User: The target is a PqqD family protein from an Actinomycetes bacterium: MPGVPDVRPNPEVVFRRLEDEGVLVHLGTNRIYSLNRTGARLWELVAAGHGRSEVKEEMLSEFDVTEQQLEREIETLVSSLLDEGLFTVASSR

The starting minibinder is: QFFLEIEILDNESLPLTEEEVAQKFEELKENEEPTEEALKILYQIQNALNNYIKEAKKKKKKDHEAEYLLDKALDLYIKIRKKKKKKQ

The two are predicted to dock like this:
Amino acid sequence: MPGVPDVRPNPEVVFRRLEDEGVLVHLGTNRIYSLNRTGARLWELVAAGHGRSEVKEEMLSEFDVTEQQLEREIETLVSSLLDEGLFTVASSR
Amino acid sequence: QFFLEIEILDNESLPLTEEEVAQKFEELKENEEPTEEALKILYQIQNALNNYIKEAKKKKKKDHEAEYLLDKALDLYIKIRKKKKKKQ
């Protein structure tokens, strides 16, 4: 997906998933965040090393959502995760 | 729909000793009431455990007990949070 930087989980962030919810703890800031089922899945896919295109394809297959809506939601979520320091920008490619 | 729920417990918390962490954690395990106060106490526990983990890392060591307890505190946080959201 050209034009969007690759991201990865901040190594200072602890992620714990229980069923349909996830919790993130940023050890540098001591903030606690919660992710619903779709957000937790996105985190897991990025943590597994998938790129934006692959994340989109996997989530389209798993959730009842249009591609257009999913692209917008991914962009919004990734921006929020970057703003909170939960994701970091990976080196290009 | 798609939703990131950011729950920031941005309260100034007093430092907790290891004994206070253990006491508060046992109190929460015995009473899993889905209250905002319980979530705030879990934040205090997480903060203290995080500091122990950071201090161990400075010495290139791993505080296995603190990491174990942090993992359990996060499980309890999720459990209490689900109970709060549960429609009854």
């Amino acid at each position: 997906m050209p034009g969007v930087p690759d991201v990865r989980p901040n190594p200072e962030v602890v992620f714990r998933r229980l069923e349909d919810e996830g919790v993130l703890v940023h050890l540098g800031t001591n903030r606690i965040y919660s992710l619903n089922r779709t957000g937790a899945r996105l985190w897991e896919l990025v943590a597994a090393g998938h790129g934006r295109s692959e994340v989109k394809e996997e989530m389209l297959s798993e959730f009842d959502v249009t591609e257009q809506q999913l692209e917008r939601e991914i962009e919004t979520l990734v921006s929020s995760l970057l703003d909170e320091g939960l994701f970091t920008v990976a080196s290009s490619r | 729909q798609f939703f990131l729920e950011i729950e920031i417990l941005d309260n100034e918390s007093l430092p907790l000793t290891e004994e206070e962490v253990a006491q508060k954690f046992e109190e929460l395990k015995e009473n899993e009431e889905p209250t905002e106060e319980a979530l705030k106490i879990l934040y205090q526990i997480q903060n203290a455990l995080n500091n122990y983990i950071k201090e161990a890392k400075k010495k290139k060591k791993k505080d296995h007990e603190a990491e174990y307890l942090l993992d359990k505190a996060l499980d309890l946080y999720i459990k209490i949070r689900k109970k709060k959201k549960k429609k009854q």

How does it sit on the target?

Model: The model cannot place it reliably. All structures and binding outcomes here are computed estimates, and none has been measured.

User: The first trial edits binder loop residue Phe3, which has no dependable contacts. Tell me if Phe3Asn compromises predicted binding.

Model: It doesn't; predicted binding strengthens, and this becomes the running best. The design now docks, with Asn3 hydrogen-bonding to target Asn36 and, through backbone, to Asn36 and Thr38. A small polar side chain probably helps anchor the loop.

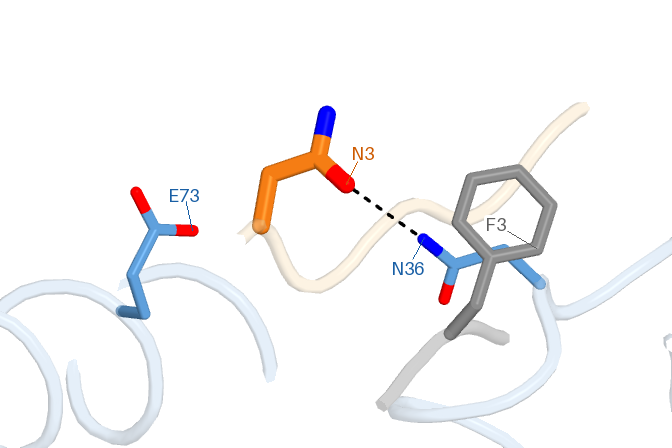
Phe3Asn near target Asn36 and Glu73, the old binder overlaid on the new pose, with old side chains gray, new ones orange and target residues blue. Throughout, dashed lines are the polar contacts of just the one model drawn; the description keeps to bonds found in a majority of the models.

User: Binder Glu5 and Glu7 pair backbones with target Asn36 and Ser34, and Ile78, in the third helix, rests on target Arg16, Leu18 and Val23. Do Glu5Gly, Glu7Lys and Ile78Met together improve modelled binding?

Model: No, they are predicted to make it far worse. No reliable pose remains, and this trial cannot separate the three edits.

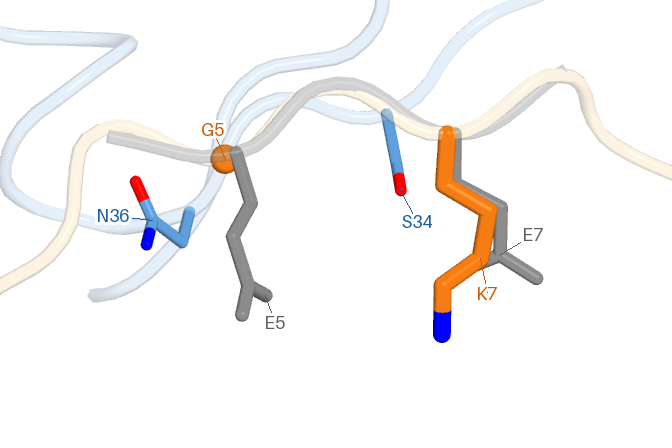
Glu5Gly and Glu7Lys beside target Ser34 and Asn36.

User: Let me know whether Ile78Tyr alone, at that same patch, tends to improve or spoil computed binding.

Model: It is predicted to spoil it badly, leaving the placement uncertain. The patch probably suits isoleucine's compact, branched shape.

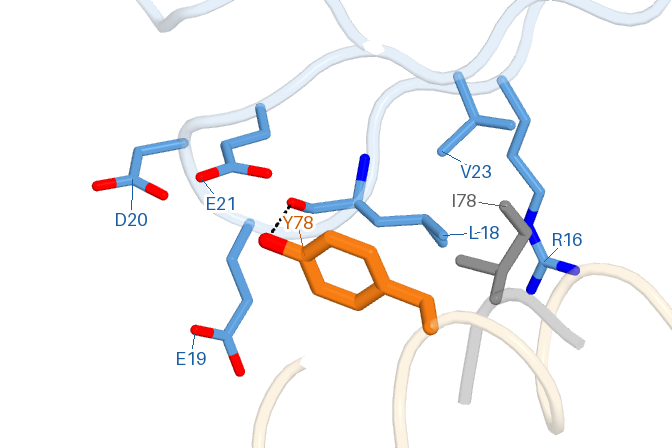
Ile78Tyr near target Arg16, Leu18, Glu21 and Val23.

User: Binder Phe2 lies against target Thr38, Phe63, Val65, Leu70 and Glu73; Glu5 holds Asn36; and Arg81, in the third helix, forms a salt bridge with Glu21. Is the variant with Phe2Leu, Glu5Lys and Arg81Lys predicted to bind weaker than the running best, or stronger?

Model: Much weaker, the model predicts, with no settled pose. Leucine may underfill the largely hydrophobic site around Phe2, but any of the edits could be responsible.

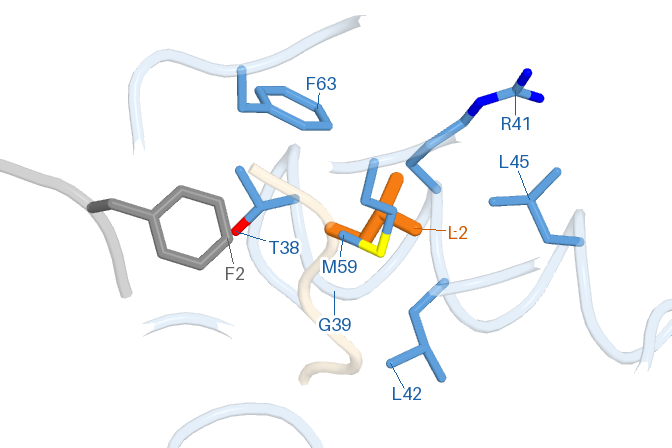
Phe2Leu, overlaid on the earlier pose, near target Thr38, Met59 and Phe63.

User: Binder Lys85, further along that helix, also pairs with target Glu21. What's Lys85Arg expected to do to binding?

Model: Likely diminish it. Arg85 forms its salt bridge with target Asp20 instead, suggesting that the partner matters as well as the charge.

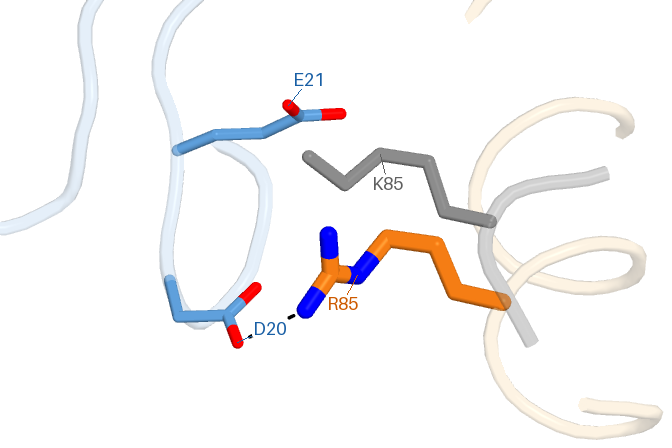
Lys85Arg with target Asp20 and Glu21.

User: Binder Leu4 nestles among target Thr38, Glu73, Ile74 and Leu77, while binder Ile8 touches target Tyr33 and binder Tyr77 touches target Ile32. Do Leu4Arg, Ile8Gln and Tyr77Asn enhance predicted affinity?

Model: No, predicted affinity falls sharply and docking becomes unreliable. Each edit puts a charged or polar group at a hydrophobic contact, a plausible shared cause.

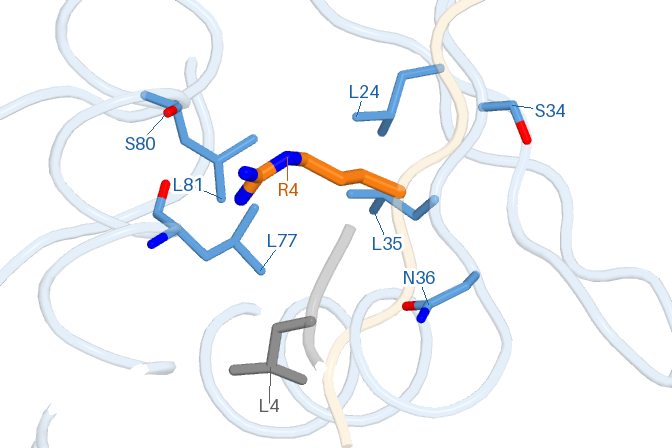
Leu4Arg, overlaid on the earlier pose, near target Leu35, Leu77 and Leu81.

User: Binder Lys54, in the second helix, hydrogen-bonds to target Leu27's backbone; Phe2 and Arg81 sit as before. Tell me if Phe2Met, Lys54Asp and Arg81Glu compromise modelled binding.

Model: Yes, severely in the prediction, which finds no trustworthy pose. Glu81 could repel target Glu21, Asp54 cannot donate lysine's hydrogen bond, and Met2 lacks the ring. Their shares are unknown.

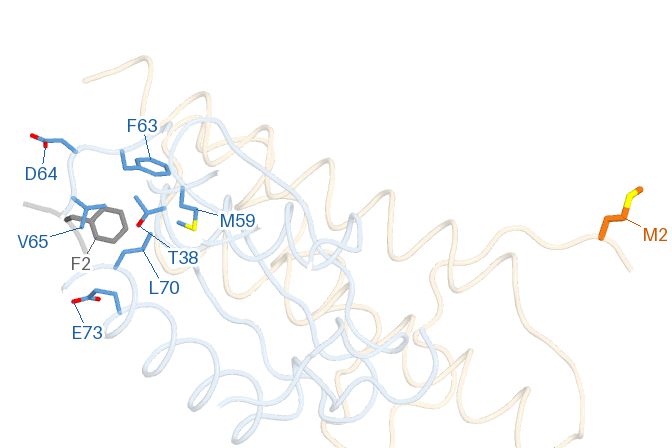
Phe2Met, overlaid on the earlier pose, near target Phe63, Val65 and Leu70.

User: Binder Leu74 touches target Val14, while Leu4 and Ile78 occupy their hydrophobic patches. Are Leu4Phe, Leu74Phe and Ile78Asn expected to improve binding?

Model: No, predicted binding is far worse, with no clear placement. The rings may crowd the interface, or asparagine may fit poorly where isoleucine sat.

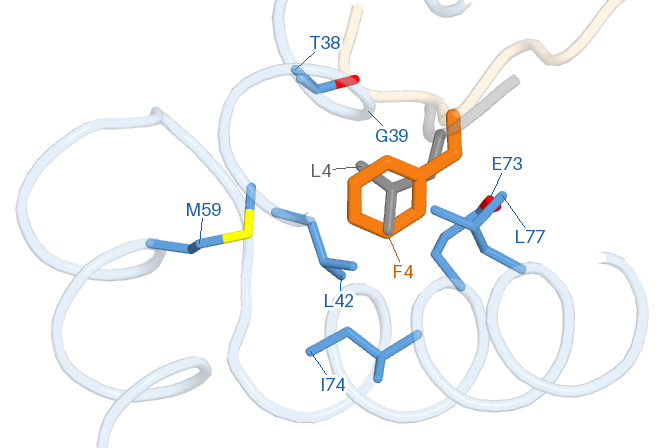
Leu4Phe near target Thr38, Leu42, Ile74 and Leu77.

User: Binder Glu7 pairs backbones with target Ser34. In the second helix, Ala38 has no consistent partner and Asn47 touches target Asn30. Do Glu7Lys, Ala38Asn and Asn47Val tend to improve or spoil computed binding?

Model: They are predicted to improve it, and all three carry forward. Lys7 and Val47 keep those contacts, and Asn38 remains unengaged. Binder Asp10 gains backbone pairing with target Ile32, and binder Asn11 meets target Arg31. The longer strand pairing may explain the gain, though no single edit can claim it.

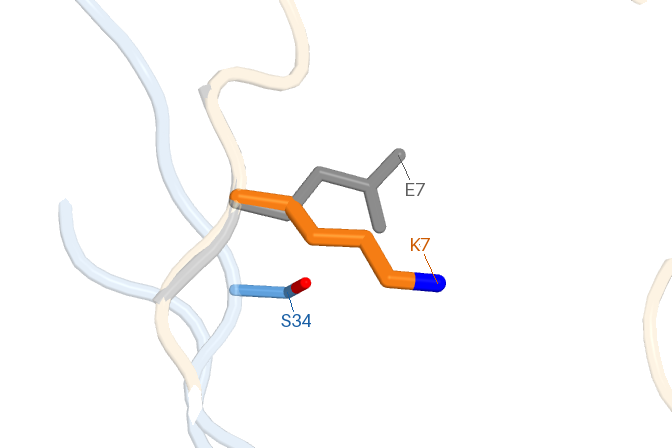
Glu7Lys beside target Ser34.

User: Binder Tyr43 hydrogen-bonds to target Asn30's backbone and, like Tyr77, touches Ile32; Leu4 remains in its pocket. With Leu4Met, Tyr43Leu and Tyr77Phe, would predicted binding be weaker or stronger?

Model: Much weaker, by prediction. Met4 additionally reaches target Leu42 and Met59, but Leu43 loses target Asn30, and Phe77 only grazes Val23. The new contacts of binder Asp10 and Asn11 vanish too. Deeper packing apparently cannot offset these losses.

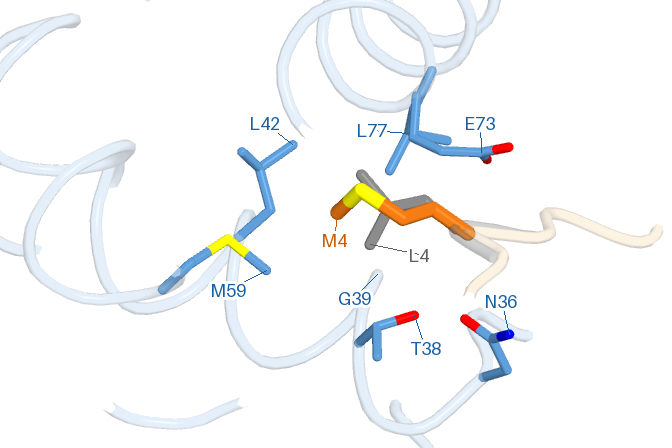
Leu4Met near target Leu42, Met59 and Leu77.

User: Binder Asn51, in the second helix, just brushes target Asn30. What's Asn51Phe likely to do?

Model: Greatly diminish predicted binding; the design no longer docks convincingly. A bulky ring probably fits poorly beside this polar residue.

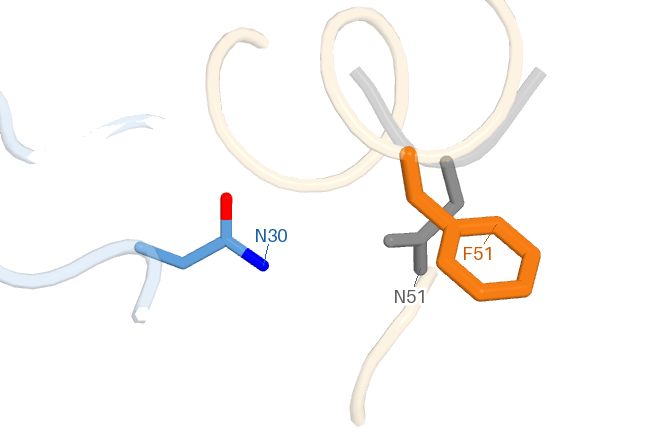
Asn51Phe, overlaid on the earlier pose, beside target Asn30.

User: Binder Val47 also sits against target Asn30. Does Val47Leu enhance predicted affinity?

Model: No, it is greatly diminished in the model, and the pose becomes uncertain. Asparagine and valine both allow docking, so leucine's bulk or shape may be the problem.

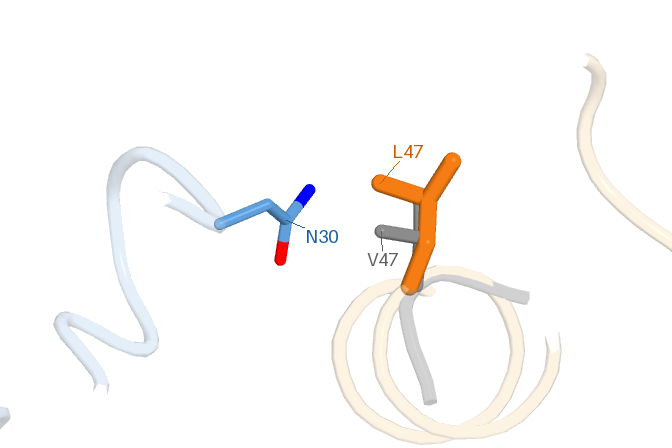
Val47Leu beside target Asn30.

User: Binder Asp10, on the strand, pairs backbones with target Ile32. Tell me if Asp10Tyr is expected to compromise binding.

Model: It isn't; predicted binding strengthens, making this the running best. Tyr10 keeps the pairing and lays its ring against Ile32, probably covering that hydrophobic side chain better than aspartate can. Binder Ile8 also reaches target Arg31.

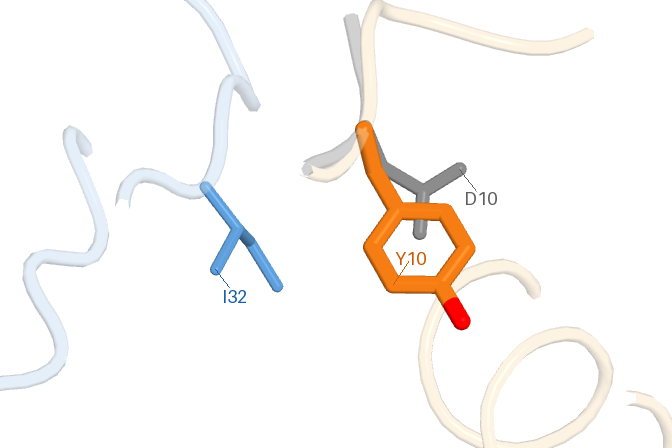
Asp10Tyr beside target Ile32.

User: Binder Asp75, in the third helix, makes only glancing contact with target Arg16. Does Asp75Glu improve modelled binding?

Model: No, it is predicted to make it far worse. Glu75 has no lasting partner. Some packing appears elsewhere, but binder Asn50 loses hydrogen bonds to target Leu27 and Asn30, and Lys54 loses one to Gly28. The local contacts don't explain that shift.

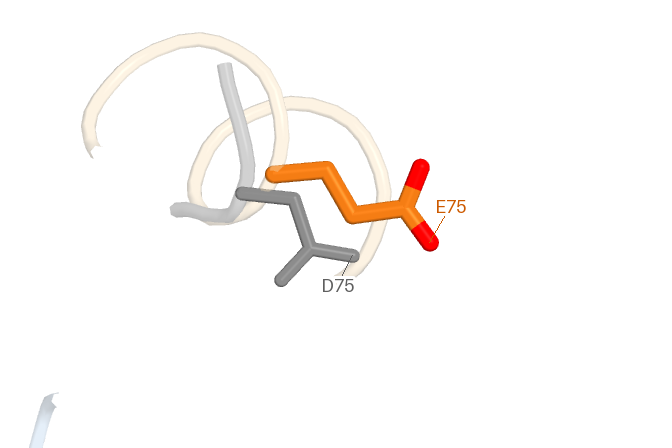
Asp75Glu, with the old binder overlaid on the new pose and no target residue close enough to draw.

User: Binder Arg81 now touches target Leu18 as well as pairing with Glu21. Does Arg81Phe tend to improve or spoil computed binding?

Model: It spoils predicted binding considerably. Phe81 contacts target Leu18, Glu21 and Val23, but the salt bridge goes, as does binder Asn51's hydrogen bond to target Asn30. Glu21 probably needs a polar partner here.

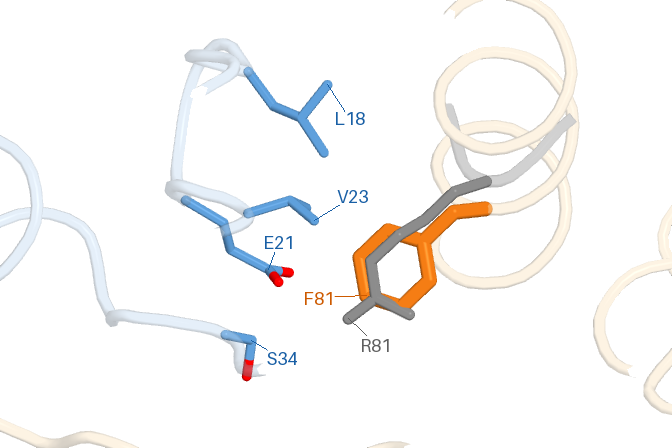
Arg81Phe among target Leu18, Glu21 and Val23.

User: In the running best, Asn51 still has that hydrogen bond. Is the Asn51His variant predicted to bind weaker or stronger?

Model: Weaker, the model predicts. His51 makes no sustained target contact. Together with the phenylalanine result, this suggests that rings fit poorly here.

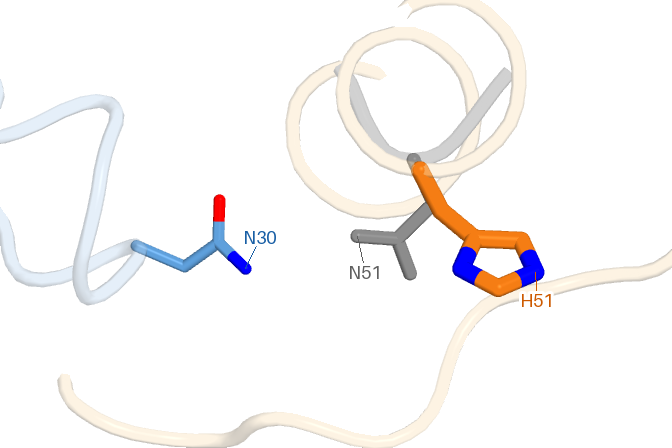
Asn51His beside target Asn30.

User: Binder Glu5 holds target Asn36, Tyr77 skims Val23 and Ile32, and Arg81 meets Leu18 and Glu21. What are Glu5Gly, Tyr77Phe and Arg81Tyr likely to do?

Model: Enhance predicted binding, so all three are kept. Gly5 retains the backbone bonds, Phe77 settles on target Ile32, and Tyr81 covers Leu18 and Val23 while hydrogen-bonding to Glu21. Its hydroxyl may supply what Phe81 lacks, though the edits aren't tested separately. Gly5 and Phe77, like Lys7, also occur in poorer variants, so a failed combination doesn't condemn every member.

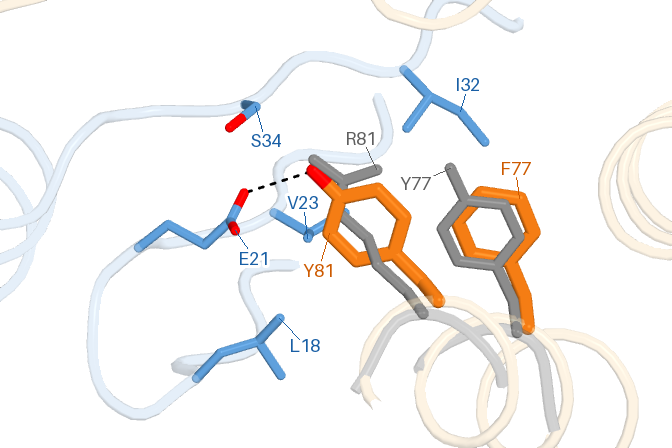
Arg81Tyr and Tyr77Phe near target Leu18, Glu21, Val23 and Ile32.

User: Which design is best overall?

Model: That last one, with a confidently modelled interface and far better predicted binding than the start. It carries Phe3Asn, Glu5Gly, Glu7Lys, Asp10Tyr, Ala38Asn, Asn47Val, Tyr77Phe and Arg81Tyr.

Its sequence is: QFNLGIKILYNESLPLTEEEVAQKFEELKENEEPTEENLKILYQIQVALNNYIKEAKKKKKKDHEAEYLLDKALDLFIKIYKKKKKKQ

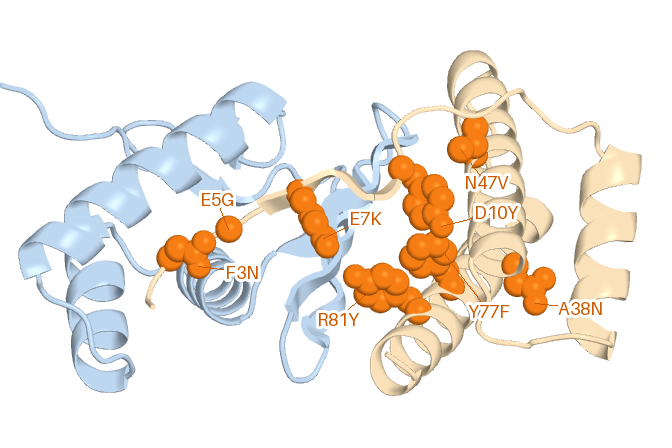
The final complex, with the target pale blue, the binder pale orange and side chains that differ from the start as orange spheres.

User: What does this target want from a binder?

Model: The predictions favor a binder that pairs backbones along target Ile32, Ser34 and Asn36, with Asn3 anchoring one end and Tyr10 covering Ile32 at the other. Binder Phe2 and Leu4 fill the hydrophobic site around target Phe63, Leu70, Ile74 and Leu77, although their replacements appear only in combinations.

On the binder's second helix, they favor hydrogen-bond donors at 43, 50 and 54 facing target Leu27, Gly28 and Asn30, with compact residues at 47 and 51. On the third, they favor isoleucine at 78, a side chain at 81 that both packs and hydrogen-bonds to target Glu21, and lysine at 85.

They disfavor leucine at binder position 47, rings at 51, glutamate at 75, tyrosine at 78, phenylalanine at 81 and arginine at 85. Extra packing tends not to pay when it costs polar bonds.